The target was phosphoserine phosphatase from Cytobacillus.

Target sequence: MNDPHQMDVITDQLAKRGQSVCGDSFYYHTTDDYFICVLADGLGSGEYANEASSAVVNTVRENHDLDISTIMDLSNQSLLHKRGAAVGVIKINFHTKELAYCCTGNIRFFFYGDTEKLIYPLPTSGYLSGKRQAFKIHRFDYTNGIKFLMFSDGYPISGIKKLMNKYLPIEATAKLIRAQNMNLIDDATFIIGSLQ

Starting nanobody, numbered sequentially: DVQLVESGGGLVQPGGSLRLSCAASESIASIRVLAWYRQGPGEQRELVAVIRSSGSTVYADSVKGRFTISRDNAKNMVYLLMSNLRPEDTAVYYCNRQSGGPWGQGTQVTVSS

Co-folded model of the target and the binder:
């Protein structure tokens, strides 16, 4: 029985203190051909921030089979007349063995692939708002596996290189992140993925 | 590489209609996703409409209800039928596959009274 790909994912999310809904939203999906993951951090807090981040997630859920640049464009359009959001998207093609990443705003993304060097494209300023803008797609080849961490600014995560140790199980990484972040006050989300 | 050549643009008054055509140099039957894009003066290129090989479509919110994308695999053609045109639809229109690739010269649509 050939199962070509198994993507393991752990997520964690907390709403800002005093709020019943989180302003962040996320979604991931795995098919036989690809993995996709989005983290959207709606501007502000509460229901209007959640409305913005949810619009992005719904766009990705409905269109995950499309190219990352198309997904970002549709996500941007979905935010017209809404608060806007910082958005990070990754898409991993299991056939070409390529990770594509695009972000607008302050979503943080860290990734190990073929090298022992931690890769982390710098966040951009701004946010998606429905206003037309260009997207920079970062593309990385891999051979054997991937480990990534993506998080919103409500998680002040430190010691990323240790946490992203290639041999540390993602369950242990999640526990360490939670242990260093016992006093969260803002909307906070992290997503850890591992492909072997 | 498949070559995609856009045509059918022109000058049209607001509220008018226009049909754009995209001719492919080889069979499009195996191309899973085809799309129309546009680029207005001083603007970034933006997605307008997508058609999958299944026939399912996606539209930018700004054109939903006014534009229709279609494909004719037998003729190796992709079309964009534009109705109720507005001045903000003024742009060069391009068709392309997903994942990028070479852009054609596009076809100019100008909506002006």
């Amino acid at each position: 029985m050939n199962d070509p790909h198994q993507m393991d994912v752990i997520t964690d999310q907390l709403a800002k203190r005093g709020q019943s809904v989180c302003g962040d939203s996320f979604y991931y999906h795995t098919t036989d051909d690809y993995f996709i993951c989005v983290l959207a951090d709606g501007l502000g807090s509460g229901e209007y921030a959640n409305e913005a981040s949810s619009a992005v997630v719904n766009t990705v859920r409905e269109n995950h089979d499309l190219d990352i640049s198309t997904i970002m464009d549709l996500s941007n359009q979905s935010l017209l007349h809404k608060r806007g959001a910082a958005v990070g998207v990754i898409k991993i093609n299991f056939h070409t063995k390529e990770l594509a990443y695009c972000c607008t705003g302050n979503i943080r993304f860290f990734f190990y692939g073929d090298t022992e060097k931690l890769i982390y494209p710098l966040p951009t300023s701004g946010y998606l708002s429905g206003k037309r803008q260009a997207f920079k797609i970062h593309r990385f080849d891999y051979t054997n596996g991937i480990k990534f961490l993506m998080f919103s600014d409500g998680y002040p995560i430190s010691g990323i290189k240790k946490l992203m140790n290639k041999y540390l199980p993602i369950e242990a990484t999640a526990k360490l992140i939670r242990a260093q972040n016992m006093n969260l006050i803002d909307d906070a989300t992290f997503i850890i993925g591992s492909l072997q | 590489d498949v070559q995609l050549v856009e045509s059918g643009g022109g000058l049209v008054q607001p509220g008018g209609s226009l049909r754009l055509s995209c001719a492919a140099s080889e069979s499009i039957a195996s191309i899973r996703v085809l799309a129309w894009y546009r680029q207005g003066p001083g603007e970034q290129r933006e997605l307008v409409a997508v058609i999958r090989s299944s026939g399912s479509t996606v539209y930018a919110d700004s054109v939903k209800g006014r534009f229709t994308i279609s494909r004719d695999n037998a003729k190796n053609m992709v079309y964009l039928l534009m109705s109720n045109l507005r001045p903000e639809d003024t742009a060069v229109y391009y068709c392309n596959r997903q994942s990028g690739g070479p852009w054609g010269q596009g076809t100019q649509v100008t909506v002006s009274s």

All structures and binding changes were computed by modelling, and none was measured experimentally.

## Variant 1: Val58Asp/Gly100Arg

In the binder, Val58 of CDR2 rested against target Leu74, and Gly100 of CDR3 grazed target Asp67. Replacing both gave a large predicted loss. The complex could not be modelled reliably, so new contacts were unknown. A carboxylate beside the hydrophobic Leu74 may have been costly.

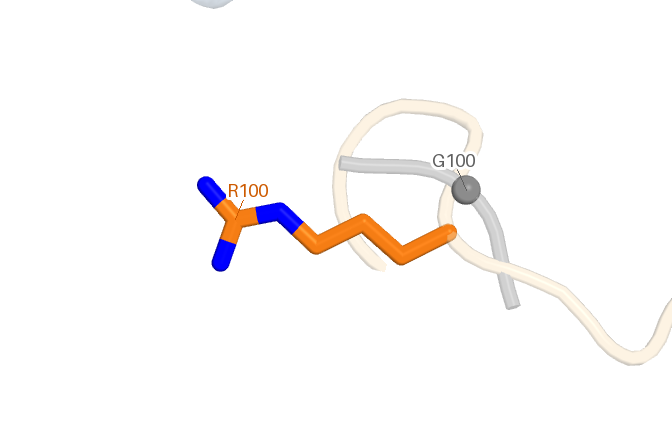
Gly100Arg overlaid on the earlier pose, with the old side chain gray and the new orange; target residues, blue elsewhere, are too distant to appear. Throughout, dashed lines are the polar contacts of just the one model drawn; some don't hold up in repeat predictions, and the text doesn't count them.

## Variant 2: Arg52Tyr/Ser99His

CDR2 residue Arg52 formed a salt bridge with target Asp65, while the backbone of Ser99 in CDR3 hydrogen-bonded to target Asp67. The variant was predicted to bind much more weakly. No dependable pose emerged. Neutral tyrosine cannot form a salt bridge, a plausible cause, although histidine may have contributed.

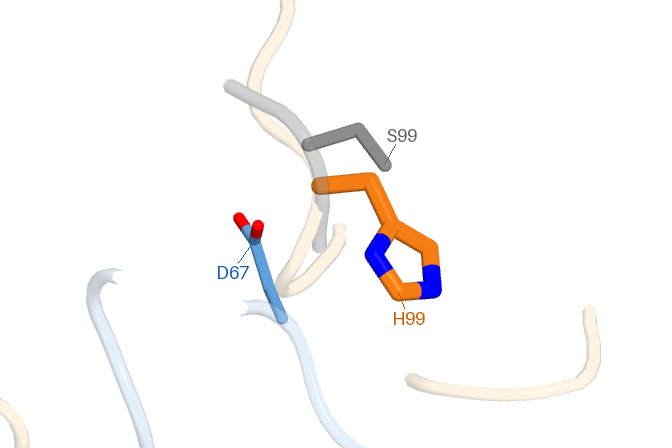
Ser99His overlaid on the earlier pose, with target Asp67.

## Variant 3: Gly100Glu/Gly101Glu

Of these CDR3 glycines, Gly100 lightly touched target Asp67 and Gly101 had no consistent contact. The pair was predicted to improve binding and became the current lead.

Glu100 lay near the like-charged Asp67, and Glu101 stayed off the target. Binder Arg52 gained a hydrogen bond to target Asn63, but the framework lost contacts with target Asp73, Gln77 and Ala134. These contacts did not readily explain the gain; removing flexible glycines may have restrained the loop.

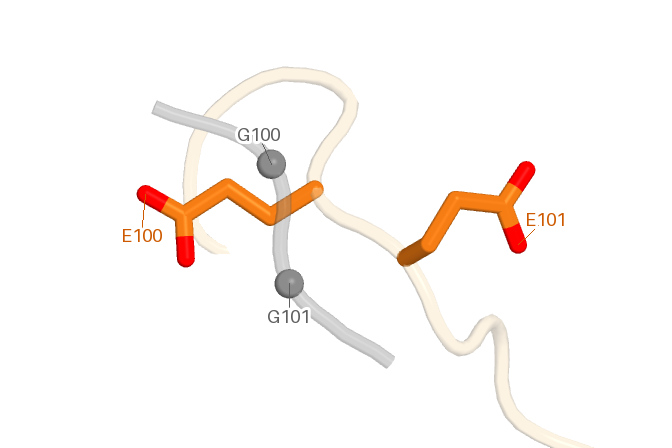
Gly100Glu/Gly101Glu, with no target residue near enough to be drawn.

## Variant 4: Val50Trp/Arg52Tyr

In CDR2 of the current lead, Val50 lay against target Leu66, and Arg52 engaged target Asn63, Asp65 and Leu66. A large predicted loss followed their replacement. The binder's placement was uncertain. The salt bridge was again unavailable, and tryptophan may have been too bulky beside Leu66.

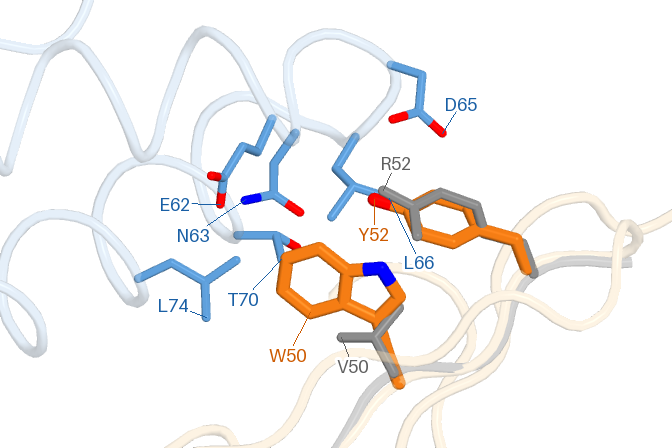
Val50Trp/Arg52Tyr overlaid on the earlier pose, with target Glu62, Asn63, Asp65, Leu66, Thr70 and Leu74.

## Variant 5: Val58Thr/Ser99Tyr

Binder Val58 contacted target Leu74, whereas Ser99 now only brushed target Ser69. These replacements were expected to enhance affinity, and both were carried forward.

Thr58 retained Leu74 and added a hydrogen bond to target Asn63, consistent with a valine-like shape bearing a hydroxyl. Tyr99 lay against the target helix at Ser69 and Asp73, hydrogen-bonding to the latter. Binder Leu47 also gained contact with target Thr70 and recovered its backbone bond to Asp73, while Gln98 reached target Leu66. Either replacement, or both, could have produced the gain.

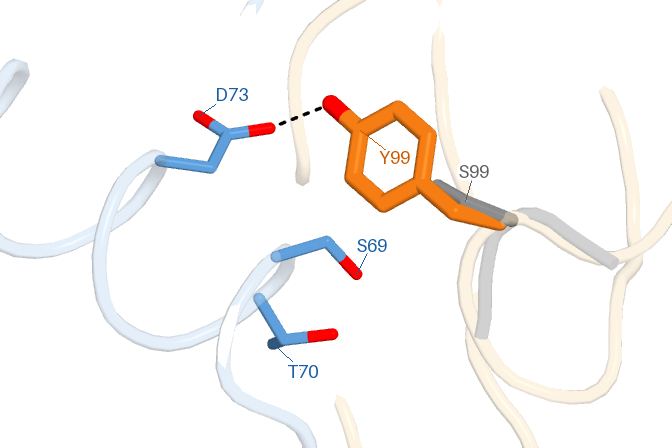
Ser99Tyr with target Ser69, Thr70 and Asp73.

## Variant 6: Arg52Gly/Tyr59Arg

Binder Arg52 held target Asn63, Asp65 and Leu66, and Tyr59 of CDR2 made a glancing contact with target Leu74. The combination was predicted to impair binding severely. Modelling did not settle on a pose. Glycine removed both charge and reach, and an arginine at position 59 apparently could not compensate.

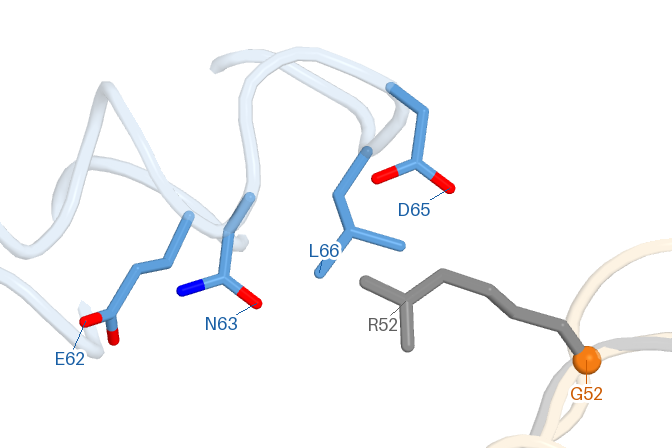
Arg52Gly overlaid on the earlier pose, with target Glu62, Asn63, Asp65 and Leu66.

## Variant 7: Thr58Ile/Tyr99Ser

Binder Thr58 bridged target Asn63 and Leu74, and Tyr99 engaged target Ser69 and Asp73. Replacing them was expected to reduce affinity sharply.

Ile58 kept Leu74 but could not hydrogen-bond to Asn63, and Ser99 scarcely reached Ser69. Binder Leu47 lost target Thr70 and Asp73, and Val50 lost target Leu66. The polar contacts at 58 and 99 may have helped seat the surrounding surface.

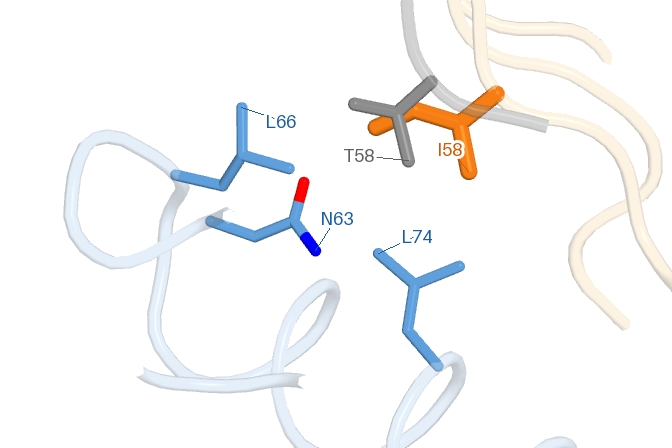
Thr58Ile with target Asn63, Leu66 and Leu74.

## Variant 8: Arg32Thr/Arg52Phe

Arg32 in CDR1 and Arg52 in CDR2 both formed salt bridges with target Asp65, and Arg32 also hydrogen-bonded to its backbone. The variant was predicted to bind far more weakly. It yielded no trustworthy complex, perhaps because Asp65 had lost both positive partners.

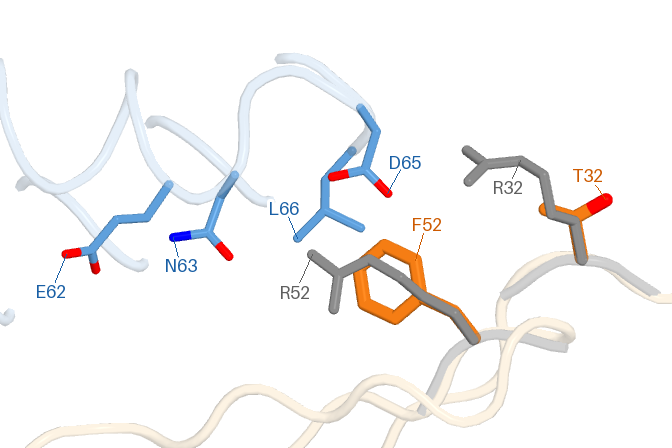
Arg32Thr/Arg52Phe overlaid on the earlier pose, with target Glu62, Asn63, Asp65 and Leu66.

## Variant 9: Arg32Tyr/Thr58Ser

Binder Arg32 paired with target Asp65, while Thr58 contacted target Asn63 and Leu74. Predicted binding was essentially unchanged, and the current lead was retained.

Tyr32 lay against Asp65 and hydrogen-bonded to it. Ser58 preserved the Asn63 bond but, lacking threonine's methyl group, lost Leu74. Framework Gln44 regained target Ala134. The salt bridge from position 32 thus seemed dispensable with Arg52 present.

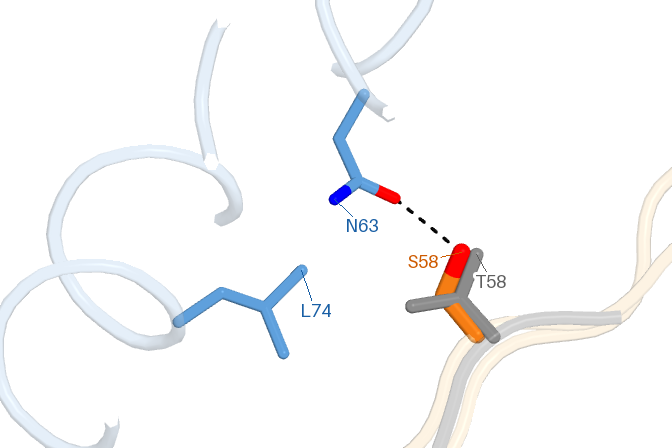
Thr58Ser with target Asn63 and Leu74.

## Variant 10: Arg32Asn/Tyr59Phe

Binder Arg32 engaged the side chain and backbone of target Asp65, and Tyr59 skimmed target Leu74. The result was a predicted gain, making this variant the current lead.

Neither Asn32 nor Phe59 touched the target consistently, although framework Gln44 gained contact with target Ala134. That contact had also appeared in variant 9 without benefit, so the improvement remained unexplained.

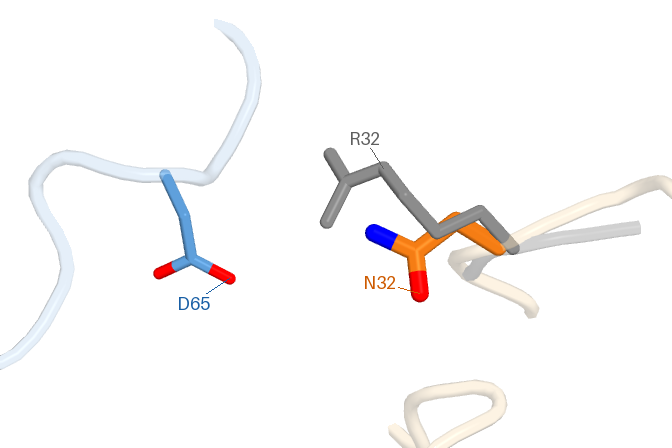
Arg32Asn with target Asp65.

## Variant 11: Gln98Asp/Tyr99Ser

In CDR3, Gln98 lay against target Leu66 and Asp67, hydrogen-bonding to the Asp67 backbone and to Thr70. Tyr99 covered target Ser69, Thr70 and Asp73. Their replacement was predicted to weaken binding greatly.

Asp98 reproduced the glutamine's contacts, whereas Ser99 only grazed Asp67. Loss of the tyrosine was the likelier cause, though placing a negative charge beside Asp67 may have added a penalty.

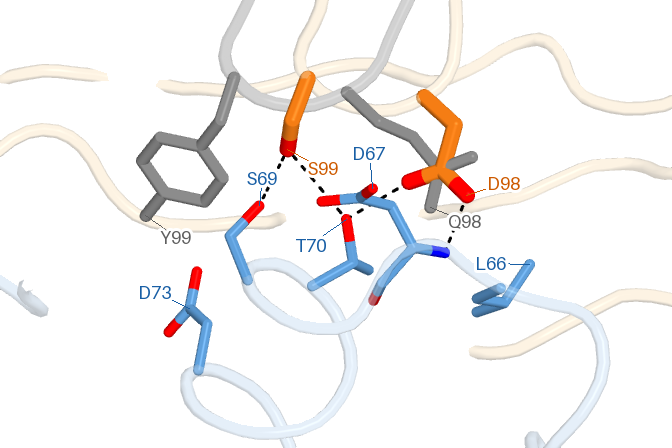
Gln98Asp/Tyr99Ser with target Leu66, Asp67, Ser69, Thr70 and Asp73.

## Variant 12: Arg52Asn/Thr58Asn

Both original CDR2 residues hydrogen-bonded to target Asn63; Arg52 also paired with target Asp65, and Thr58 touched target Leu74. The asparagines brought a large predicted loss. No pose could be assigned with confidence. Although able to hydrogen-bond, asparagine probably lacked the length and charge needed at position 52.

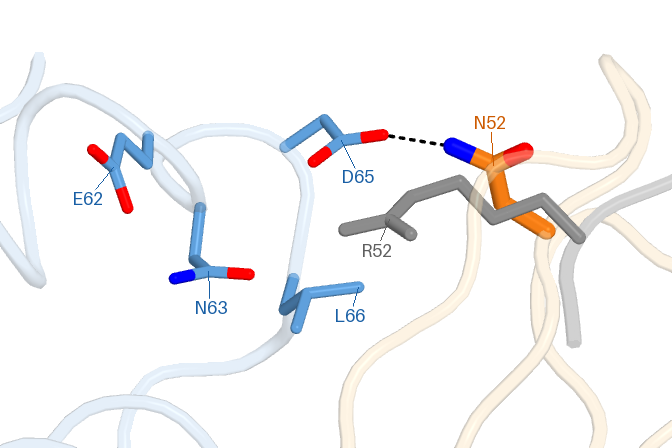
Arg52Asn with target Glu62, Asn63, Asp65 and Leu66.

## Variant 13: Val33Gly/Tyr99Phe

Val33 of CDR1 rested on target Leu66, and binder Tyr99 spanned target Ser69, Thr70 and Asp73. This pair was expected to reduce affinity substantially.

Gly33 hardly touched Leu66, and Phe99 retained only Ser69. Framework Tyr37 also lost a hydrogen bond to target Thr70. Both the valine's hydrophobic contact and the tyrosine's hydroxyl may have mattered, but their effects were not separated.

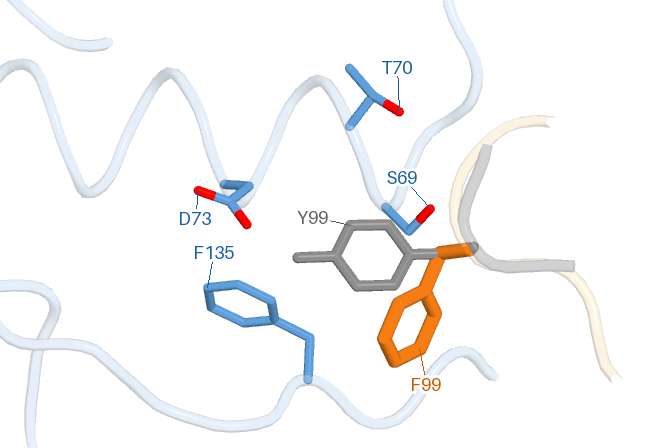
Tyr99Phe with target Ser69, Thr70, Asp73 and Phe135.

## Variant 14: Val33Glu/Gln98Asn

Binder Val33 and Gln98 both contacted target Leu66, with Gln98 also bonding to target Thr70 and the Asp67 backbone. The replacements were predicted to impair binding markedly.

Glu33 kept Leu66 and took over these hydrogen bonds, while Asn98 merely touched Asp67. Framework Tyr37 and Leu47 lost Thr70, and Gln44 lost target Ala134. The new bonds may not have repaid the cost of putting a carboxylate against a leucine in an acidic loop.

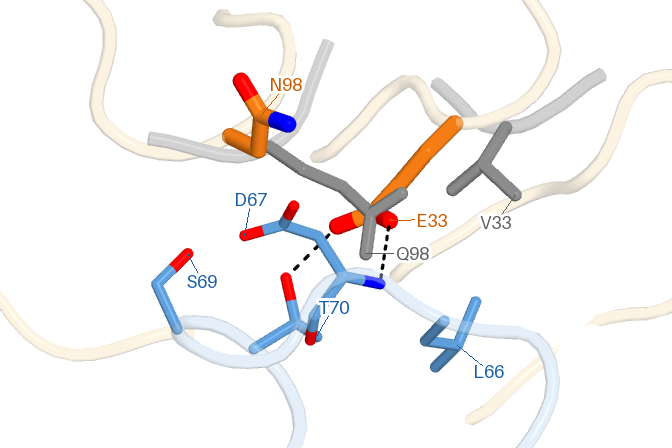
Val33Glu/Gln98Asn with target Leu66, Asp67, Ser69 and Thr70.

## Variant 15: Gln98Ser/Tyr99Ser

Together, binder Gln98 and Tyr99 covered target Leu66, Asp67, Ser69, Thr70 and Asp73. With serine at both positions, the binder was predicted to bind much more weakly.

Ser98 touched only Asp67, and Ser99 hydrogen-bonded to that same residue. Binder Asn32 and Asp61 gained bonds to target Asp65 and Gln77, respectively, but Gln44 lost target Arg132 and Gln133, and Glu100 approached the like-charged Asp67. The serines were probably too short to engage the helix.

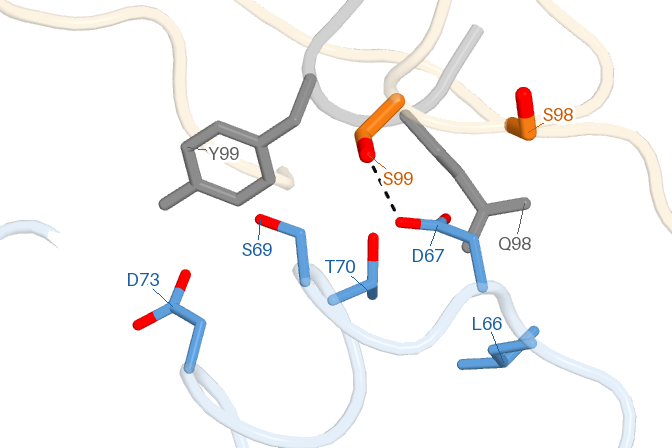
Gln98Ser/Tyr99Ser with target Leu66, Asp67, Ser69, Thr70 and Asp73.

## Final design

The best design was variant 10, carrying Arg32Asn/Val58Thr/Tyr59Phe/Ser99Tyr/Gly100Glu/Gly101Glu. It was predicted to bind far more tightly than the starting nanobody, with a confidently modelled interface.

Final sequence: DVQLVESGGGLVQPGGSLRLSCAASESIASINVLAWYRQGPGEQRELVAVIRSSGSTTFADSVKGRFTISRDNAKNMVYLLMSNLRPEDTAVYYCNRQYEEPWGQGTQVTVSS

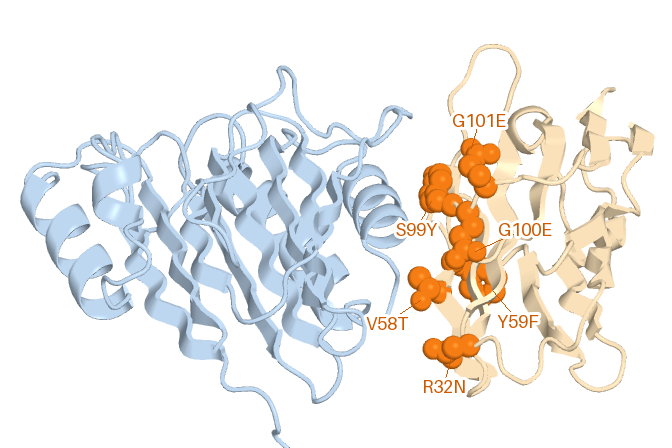
The final complex, with the target pale blue, the binder pale orange and side chains differing from the start as orange spheres.

## What the predictions favored

At the target loop containing Asn63 and Asp65, the predictions favored arginine at binder position 52. Every variant lacking it lost a reliable pose, although each also carried another replacement. Position 58 appeared to suit a small hydroxyl-bearing residue, with threonine reaching both Asn63 and Leu74. Compact valines at 33 and 50 supplied hydrophobic contact with target Leu66.

Along the target helix, the favored design used Tyr99 to cover Ser69 and Thr70 and hydrogen-bond to Asp73, and Gln98 to link Thr70 with the Asp67 backbone. The framework also contributed: Tyr37 and Leu47 engaged the helix, Glu46 formed a salt bridge with target Arg132, and Glu43 and Gln44 lay against the same target loop.

The predictions disfavored variants that neutralized position 52, shortened 98, removed the tyrosine from 99, enlarged 50, or placed glycine or glutamate at 33. Position 32 needed no positive charge, and acidic residues were accommodated at 100 and 101. Because all replacements were paired, these individual preferences remained inferences.